# Tuning an antibody against a bacterial nucleotidyltransferase domain protein

This site asks a binder to solve two chemical problems at once. Its helices expose aromatic and aliphatic side chains that are favorable to bury, while nearby strands and loops offer acidic groups and backbone atoms that need polar partners once water is displaced. The target is a bacterial polymerase beta nucleotidyltransferase domain-containing protein, and the binder is an antibody Fv.

Target sequence: MISDTEREAIIQCARKFGASRVYLFGSCTQKERGYHDIDIAVEGIPPHRFFKFYAEVMRQLNQPVDVIDLSEQNPLAQLVKERGIVIYG

Starting design: VH: EVQLVESGGGLVRPGRSLRLSCTVSGFTFSLYRMSWVRQAPGKGLEWISFIRPTALGGTKEYAASVKGRFTISRDDSKNIAYLQMNSLKTEDTAVYYCTRLNTSSQSPGSRALMAVWGQGTTVTVSS VL: DIQMTQSPSSLSASVGDRVTITCRTSQDTDYLTAWYQQKPGKAPKLLIFDDEYLMTGVPSRFSGSGSGTVFTLTISSLQPEDFAAYYCQQSDGYQFTFGQGTRLEIK

Predicted complex (target, then binder):
Amino acid sequence: MISDTEREAIIQCARKFGASRVYLFGSCTQKERGYHDIDIAVEGIPPHRFFKFYAEVMRQLNQPVDVIDLSEQNPLAQLVKERGIVIYG
Amino acid sequence: EVQLVESGGGLVRPGRSLRLSCTVSGFTFSLYRMSWVRQAPGKGLEWISFIRPTALGGTKEYAASVKGRFTISRDDSKNIAYLQMNSLKTEDTAVYYCTRLNTSSQSPGSRALMAVWGQGTTVTVSS
Amino acid sequence: DIQMTQSPSSLSASVGDRVTITCRTSQDTDYLTAWYQQKPGKAPKLLIFDDEYLMTGVPSRFSGSGSGTVFTLTISSLQPEDFAAYYCQQSDGYQFTFGQGTRLEIK
């Protein structure tokens, strides 16, 4: 599970960029220590701002991060909902 | 740990076929666009193909240099991406890299980054 | 098709130098531009995306910029580990094009 500091940084980025929802998924949602990636899915960020959001999250976190854009009505959102947890929105 | 491991390279004669595999681990494969990039000896990088997630129709794109001869595919249940290479030519001699893409939208023409790379597998096409 | 021309094709420099590598496109587009580093015998590594943003772990001596048809990668104070090949790349979302590469060598 990601730290409270990491979680709060992601939430602040989500607010700054106007995201409607953010999910965590993958190994960082587990209680085990020793994850090496933070996997995030985001809704509500326009496509032209998505990589700016990604860059800001990278700057705030000490771990490698992956971000997936689900902003359009996207069939991938169902897969993320089944495997992830909502942290914002 | 995110890993992409290419396999299936080797020495083949012109006109023959070869199938490359990219076995992935450490991430949810079904969510990502996958791609192949090659590099001929002493040359630069050349993008070859990508495939979108199956949930988005699994659509594919190819560079002109390989269109009609190469086929990209994926098996999400096995976490493997494939490159089927038919009618091989000597100019196909290269190291072949598998890459994972991050995209700004899931639309077919969306911007994409090759953020994660495998270490490559070598294909040599010669008589 | 959009053509990308990368210059110089090779460059000799000393540790501590400031170096700039340029990528020119044939047309003014809003496509995403990225920069990659490749060391001998290794896979390419993404350094910079969307013209200017550094990937996690990339030292701050690397910077990118661009406007119109001209995009640059700058290393402000060259270190021994920076001697490598560098590639620019652009994509319209359907096709990907790399520059032909710049080989950065120690003087």

Binder residues are marked HC (heavy chain) or LC (light chain), and numbering is sequential along each chain rather than following an antibody scheme. Nothing here is measured: the structures are computed, and every verdict on binding reflects a model's assessment of the interface.

## HC T28H/A55V/R100Y/L113R

In the starting design, HC R100 forms a salt bridge with target D66, and HC L113 rests on target F51. HC T28 grazes target F25, while HC A55 brushes target P75 and L76. The mutant is predicted to bind much more weakly and cannot be placed reliably. Losing the salt bridge and putting a charge on a hydrophobic patch are both plausible causes.

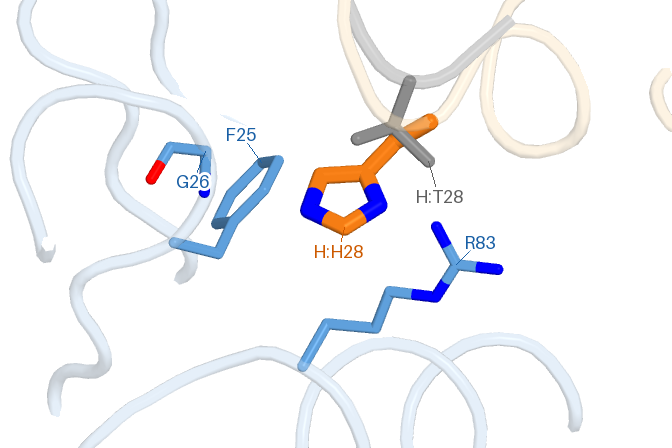
HC T28H is overlaid on the earlier pose near target F25, G26 and R83, with the old side chain gray, the new one orange and the target residues blue. In every panel, a dashed line is a polar contact in that particular model; the text follows the consensus of the predictions, so the two can differ.

## HC Q106F

HC Q106 hydrogen-bonds to the backbone of target D69 and lies against target N74 and L76. Phenylalanine is predicted to impair binding severely, leaving no dependable pose. The ring cannot make that hydrogen bond and may be too bulky for the space.

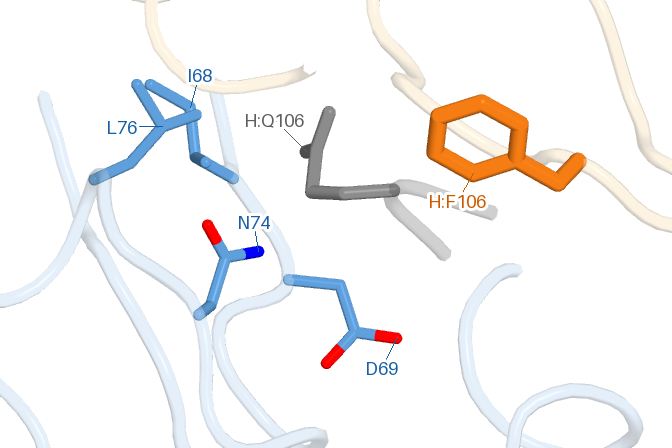
HC Q106F is overlaid on the earlier pose beside target I68, D69, N74 and L76.

## HC A55S/R100N

HC A55 makes light contact with target P75 and L76, and HC R100 pairs with target D66. The mutant is predicted to bind far more weakly, and its placement is uncertain. The arginine is the likelier loss, since a short, neutral asparagine cannot form a salt bridge.

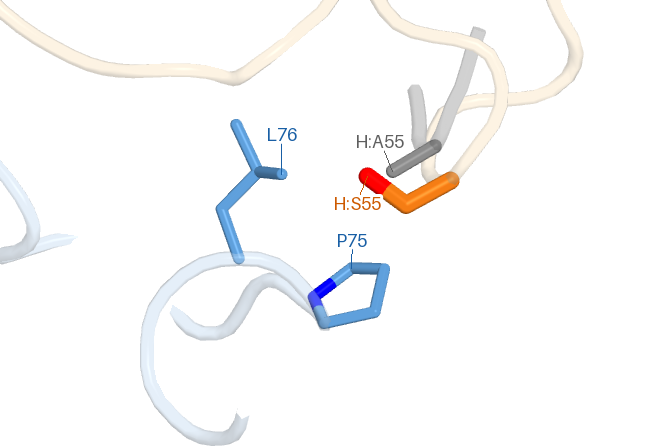
HC A55S is shown with target P75 and L76.

## HC Y32D/S104N and LC Y53L/L54M

HC Y32 contacts target I68, and HC S104 sits against target F50 and F51. LC Y53 covers target K52 and A55, while LC L54 skims target M58. Together the mutations are predicted to impair binding greatly. With no trustworthy pose, one can only suspect crowding at HC position 104 or repulsion between the new aspartate and the target's acidic strand.

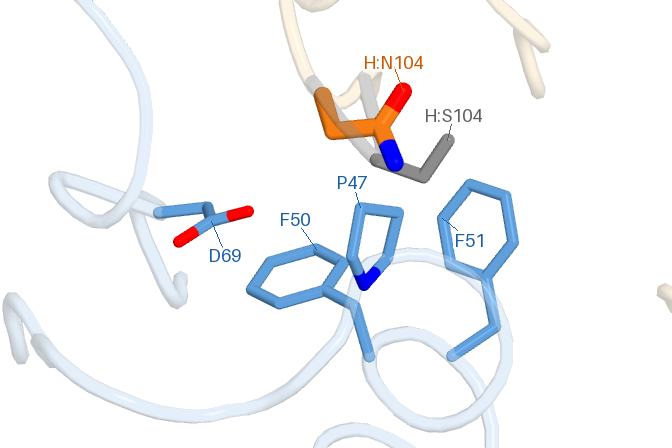
HC S104N appears among target P47, F50, F51 and D69.

## HC S105T/Q106I/S107Y/L113M

HC S105 touches target P47, HC Q106 bonds to the target D69 backbone, and HC L113 meets target F51. HC S107 has no steady partner. This mutant is predicted to bind far more weakly, with no settled orientation. Three consecutive branched or bulky residues may keep CDR-H3 from fitting the surface.

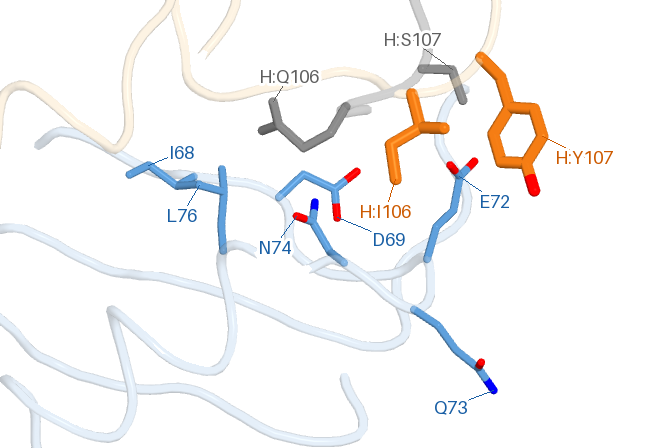
HC Q106I/S107Y is overlaid on the earlier pose with target I68, D69, E72, Q73, N74 and L76.

## HC R100Y/S104R

HC R100 is the charged partner of target D66, and HC S104 abuts target F50 and F51. Replacing both is predicted to impair binding severely, and no reliable pose is found. Tyrosine cannot make the salt bridge, and a long, charged arginine may crowd the target's aromatic patch, so either mutation could be responsible. The starting design remains the best design so far.

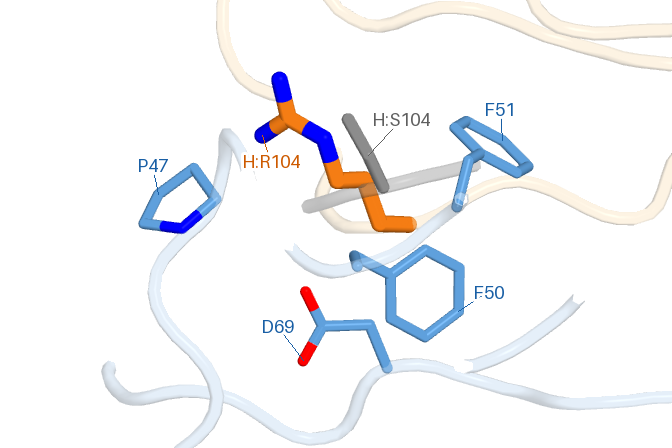
HC S104R is shown with target P47, F50, F51 and D69.

## HC S105G

This mutation removes the HC S105 side chain, which leans on target P47. The mutant is predicted to bind much more tightly and becomes the best design so far. The backbone of HC G105 now hydrogen-bonds to target D69. Glycine allows backbone angles that other residues disfavor, which probably lets the loop turn toward that partner.

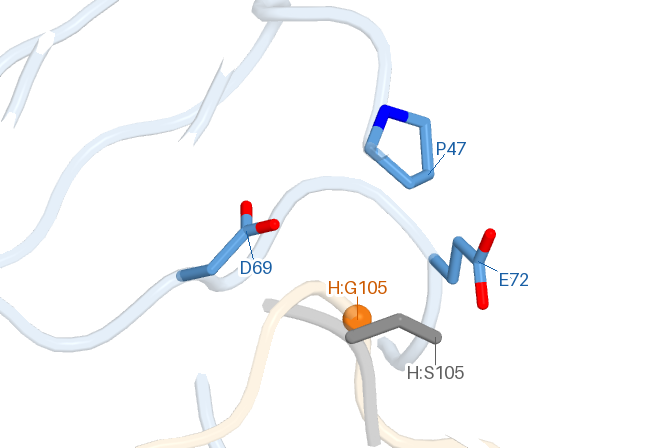
HC S105G is shown with target P47, D69 and E72.

## HC N102S/S107G and LC F49Y/Y53G

HC N102 lies against target Y54 and hydrogen-bonds to target D66 and the V67 backbone, while HC S107 grazes target E72. LC F49 covers target F51, A55 and M58, and LC Y53 meets target K52 and A55. The combination is predicted to impair binding badly, and no reliable pose emerges. Polar and hydrophobic contacts are disturbed together, so the cause cannot be assigned.

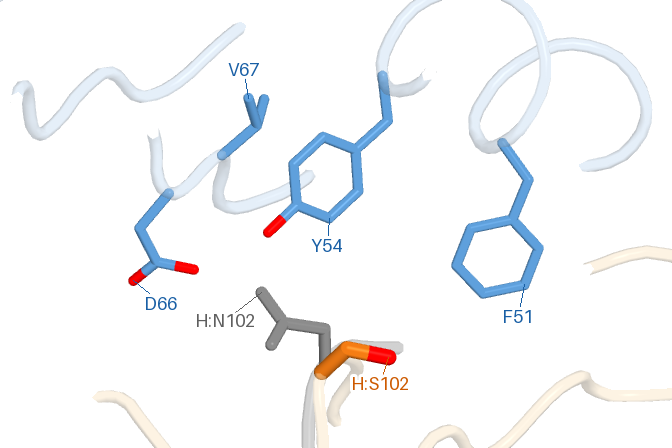
HC N102S is overlaid on the earlier pose near target F51, Y54, D66 and V67.

## HC S104G and LC F49I

HC S104 nestles against target F50 and F51, and LC F49 spans target F51, A55 and M58. Much weaker binding is predicted. HC G104 keeps only faint contacts, and LC I49 reaches target F51, Y54 and A55 but misses M58. HC L56 also loses target P75. Both smaller residues probably leave the helical surface less well covered.

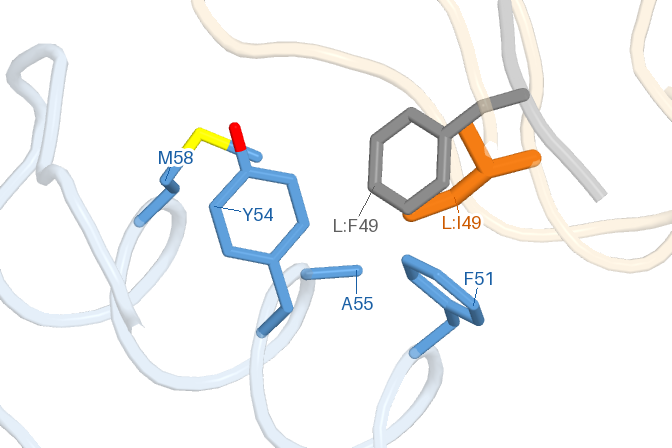
LC F49I is shown against target F51, Y54, A55 and M58.

## LC F49H

Here only LC F49 changes, a framework residue seated on target F51, A55 and M58. Histidine is predicted to impair binding sharply. It retains only target F51. Although LC T56 picks up target M58, HC Y32 and HC N102 lose hydrogen bonds to target D66, and HC P53 leaves target L76. A smaller, polar ring apparently suits this patch poorly, with effects that reach the other chain.

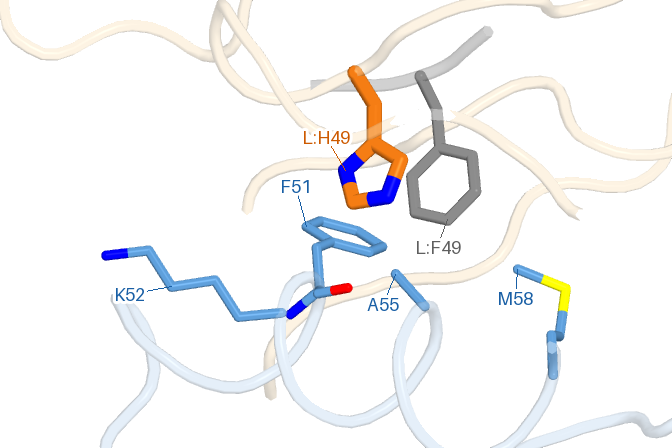
LC F49H is shown with target F51, K52, A55 and M58.

## HC R100I/G105A and LC D50Y/M55R

HC R100 pairs with target D66, and the HC G105 backbone bonds to target D69. LC D50 lightly touches target F51, and LC M55 lies on target M58. The mutant is predicted to bind far more weakly and has no well-defined pose. The missing salt bridge, a stiffer loop or a charge beside the target methionine could each contribute.

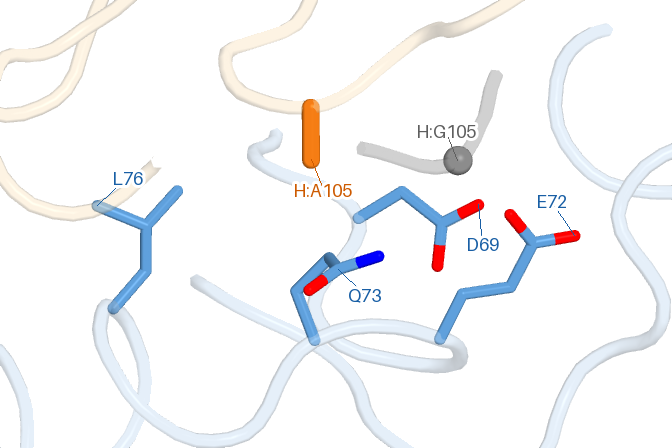
HC G105A is overlaid on the earlier pose near target D69, E72, Q73 and L76.

## HC L113I and LC T56F

HC L113 rests on target F51, while LC T56 only skims target M58 and P64. The pair is predicted to improve binding, and both mutations join HC S105G in the best design so far. HC I113 keeps the same partner, whereas LC F56 spreads over target M58, N62, Q63 and P64. LC F49 also gains target Y54, and LC Y53 gains target F51. The ring's wider coverage is a plausible explanation, though neither mutation is tested alone.

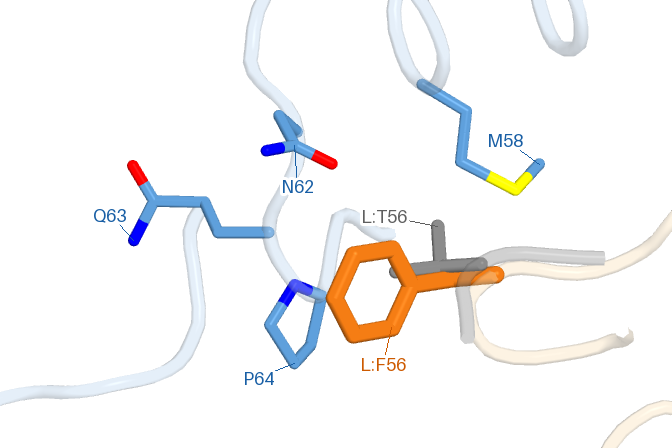
LC T56F appears beside target M58, N62, Q63 and P64.

## HC P53I

HC P53, in CDR-H2, contacts target L76. Predicted binding is essentially unchanged, so proline stays. Isoleucine touches the same leucine, suggesting that either nonpolar side chain can serve.

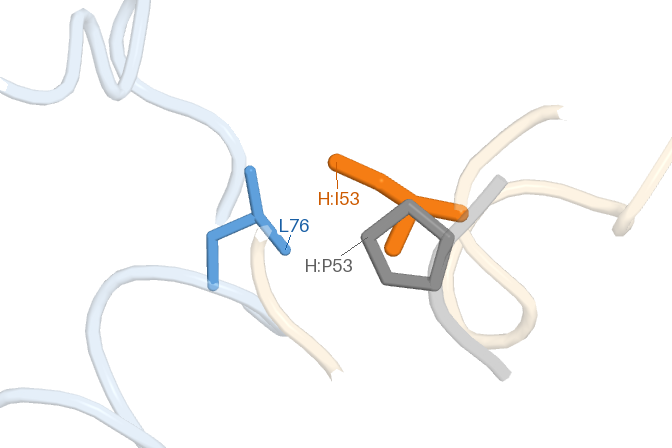
HC P53I is shown next to target L76.

## HC S30F

HC S30, in CDR-H1, makes glancing contact with target L76, L79 and R83. The mutant is predicted to bind about as well as the best design so far and is not carried forward. The ring settles on target L79 and R83, but HC L31 loses target L79, HC L56 loses target P75 and HC Q106 loses target N74. The gains and losses may cancel.

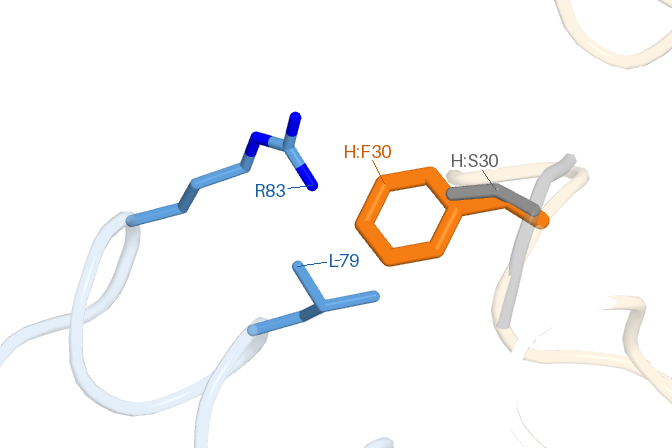
HC S30F is shown with target L79 and R83.

## HC N102Q/Q106G and LC Y53M/S91D

HC N102 bonds to target D66 and the V67 backbone. HC Q106 bonds to the target D69 backbone and touches target N74 and L76. LC Y53 covers target F51, K52 and A55, while LC S91 has no steady contact. This mutant is predicted to bind more tightly, and all four mutations are kept in the best design so far.

HC Q102 preserves the bond to target V67 and rests on target Y54, while the HC G106 backbone bonds to target E72. LC M53 holds target K52 and A55, and LC D91 still has no steady partner. Elsewhere, HC S104 bonds to the target P47 backbone, HC S107 meets target E72, and LC D50 forms a salt bridge with target K52. In exchange, HC L31 loses target V80 and HC Y32 loses target D66.

The glutamine at HC position 106 is thus dispensable in this setting, which hints that bulk is the trouble with phenylalanine, and perhaps isoleucine, there. A reseated CDR-H3 may explain the gain, but no single mutation can be credited.

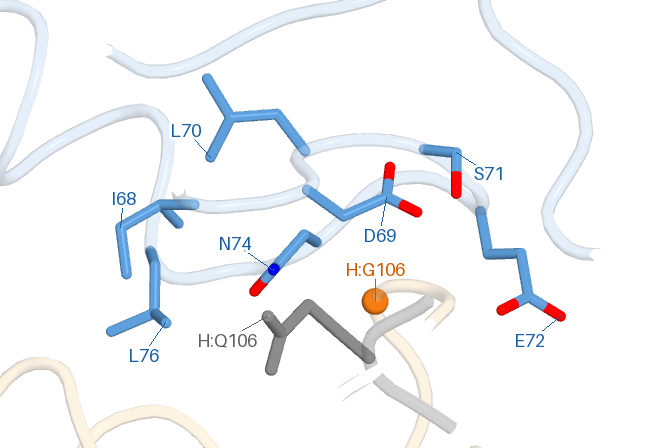
HC Q106G appears with target I68, D69, L70, S71, E72, N74 and L76.

## HC L56V/S104K/I113D and LC F56W

HC L56 touches target P75 and L76. HC S104 bonds to the target P47 backbone and abuts target F50 and F51, HC I113 also meets target F51, and LC F56 covers target M58 and N62 through P64. The mutations are predicted to impair binding heavily, leaving the pose unresolved. Two new charges against the target's aromatic patch are the likeliest cause.

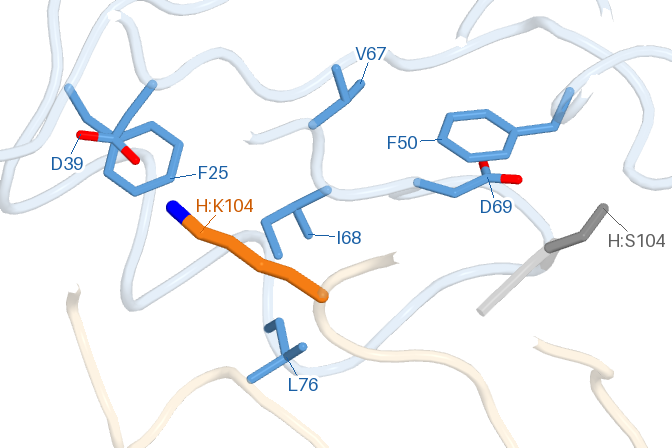
HC S104K is overlaid on the earlier pose with target F25, D39, F50, V67, I68, D69 and L76.

## The final design

The best design overall carries HC N102Q/S105G/Q106G/L113I and LC Y53M/T56F/S91D. It is predicted to bind much more tightly than the starting design, with a confidently modelled interface.

Final sequence: VH: EVQLVESGGGLVRPGRSLRLSCTVSGFTFSLYRMSWVRQAPGKGLEWISFIRPTALGGTKEYAASVKGRFTISRDDSKNIAYLQMNSLKTEDTAVYYCTRLQTSGGSPGSRAIMAVWGQGTTVTVSS VL: DIQMTQSPSSLSASVGDRVTITCRTSQDTDYLTAWYQQKPGKAPKLLIFDDEMLMFGVPSRFSGSGSGTVFTLTISSLQPEDFAAYYCQQDDGYQFTFGQGTRLEIK

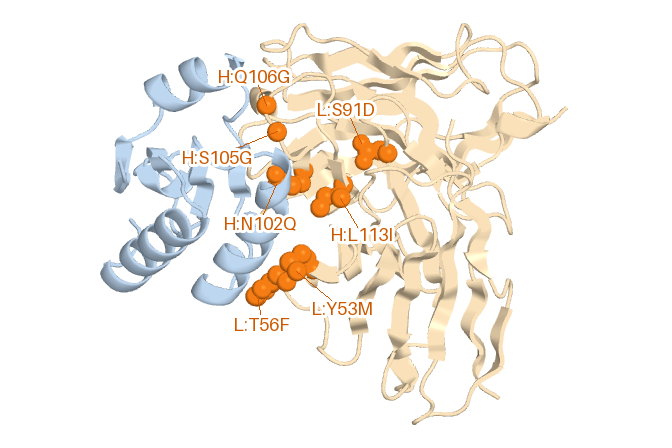
The whole final complex is shown with the target pale blue, the binder pale orange and the side chains that differ from the start as orange spheres.

## What this target wants from a binder

The predictions favor hydrophobic cover for the target's helices. LC F49, LC M53, LC M55, LC F56 and HC I113 cover the face around target F51, A55 and M58, while HC L31, HC P53 and HC L56 surround target L76.

Along the polar strand and loop, the predictions favor arginine at HC 100 for target D66 and an amide at HC 102 for the target V67 backbone. Small residues suit the stretch that follows: serine at HC 104 and glycine at HC 105 and HC 106, with the clearest evidence at HC 105.

They disfavor histidine at LC 49 and phenylalanine at HC 106. Less certainly, since these changes always come with others, they argue against replacing HC R100 or HC S104, or placing charges at HC 113 against target F51.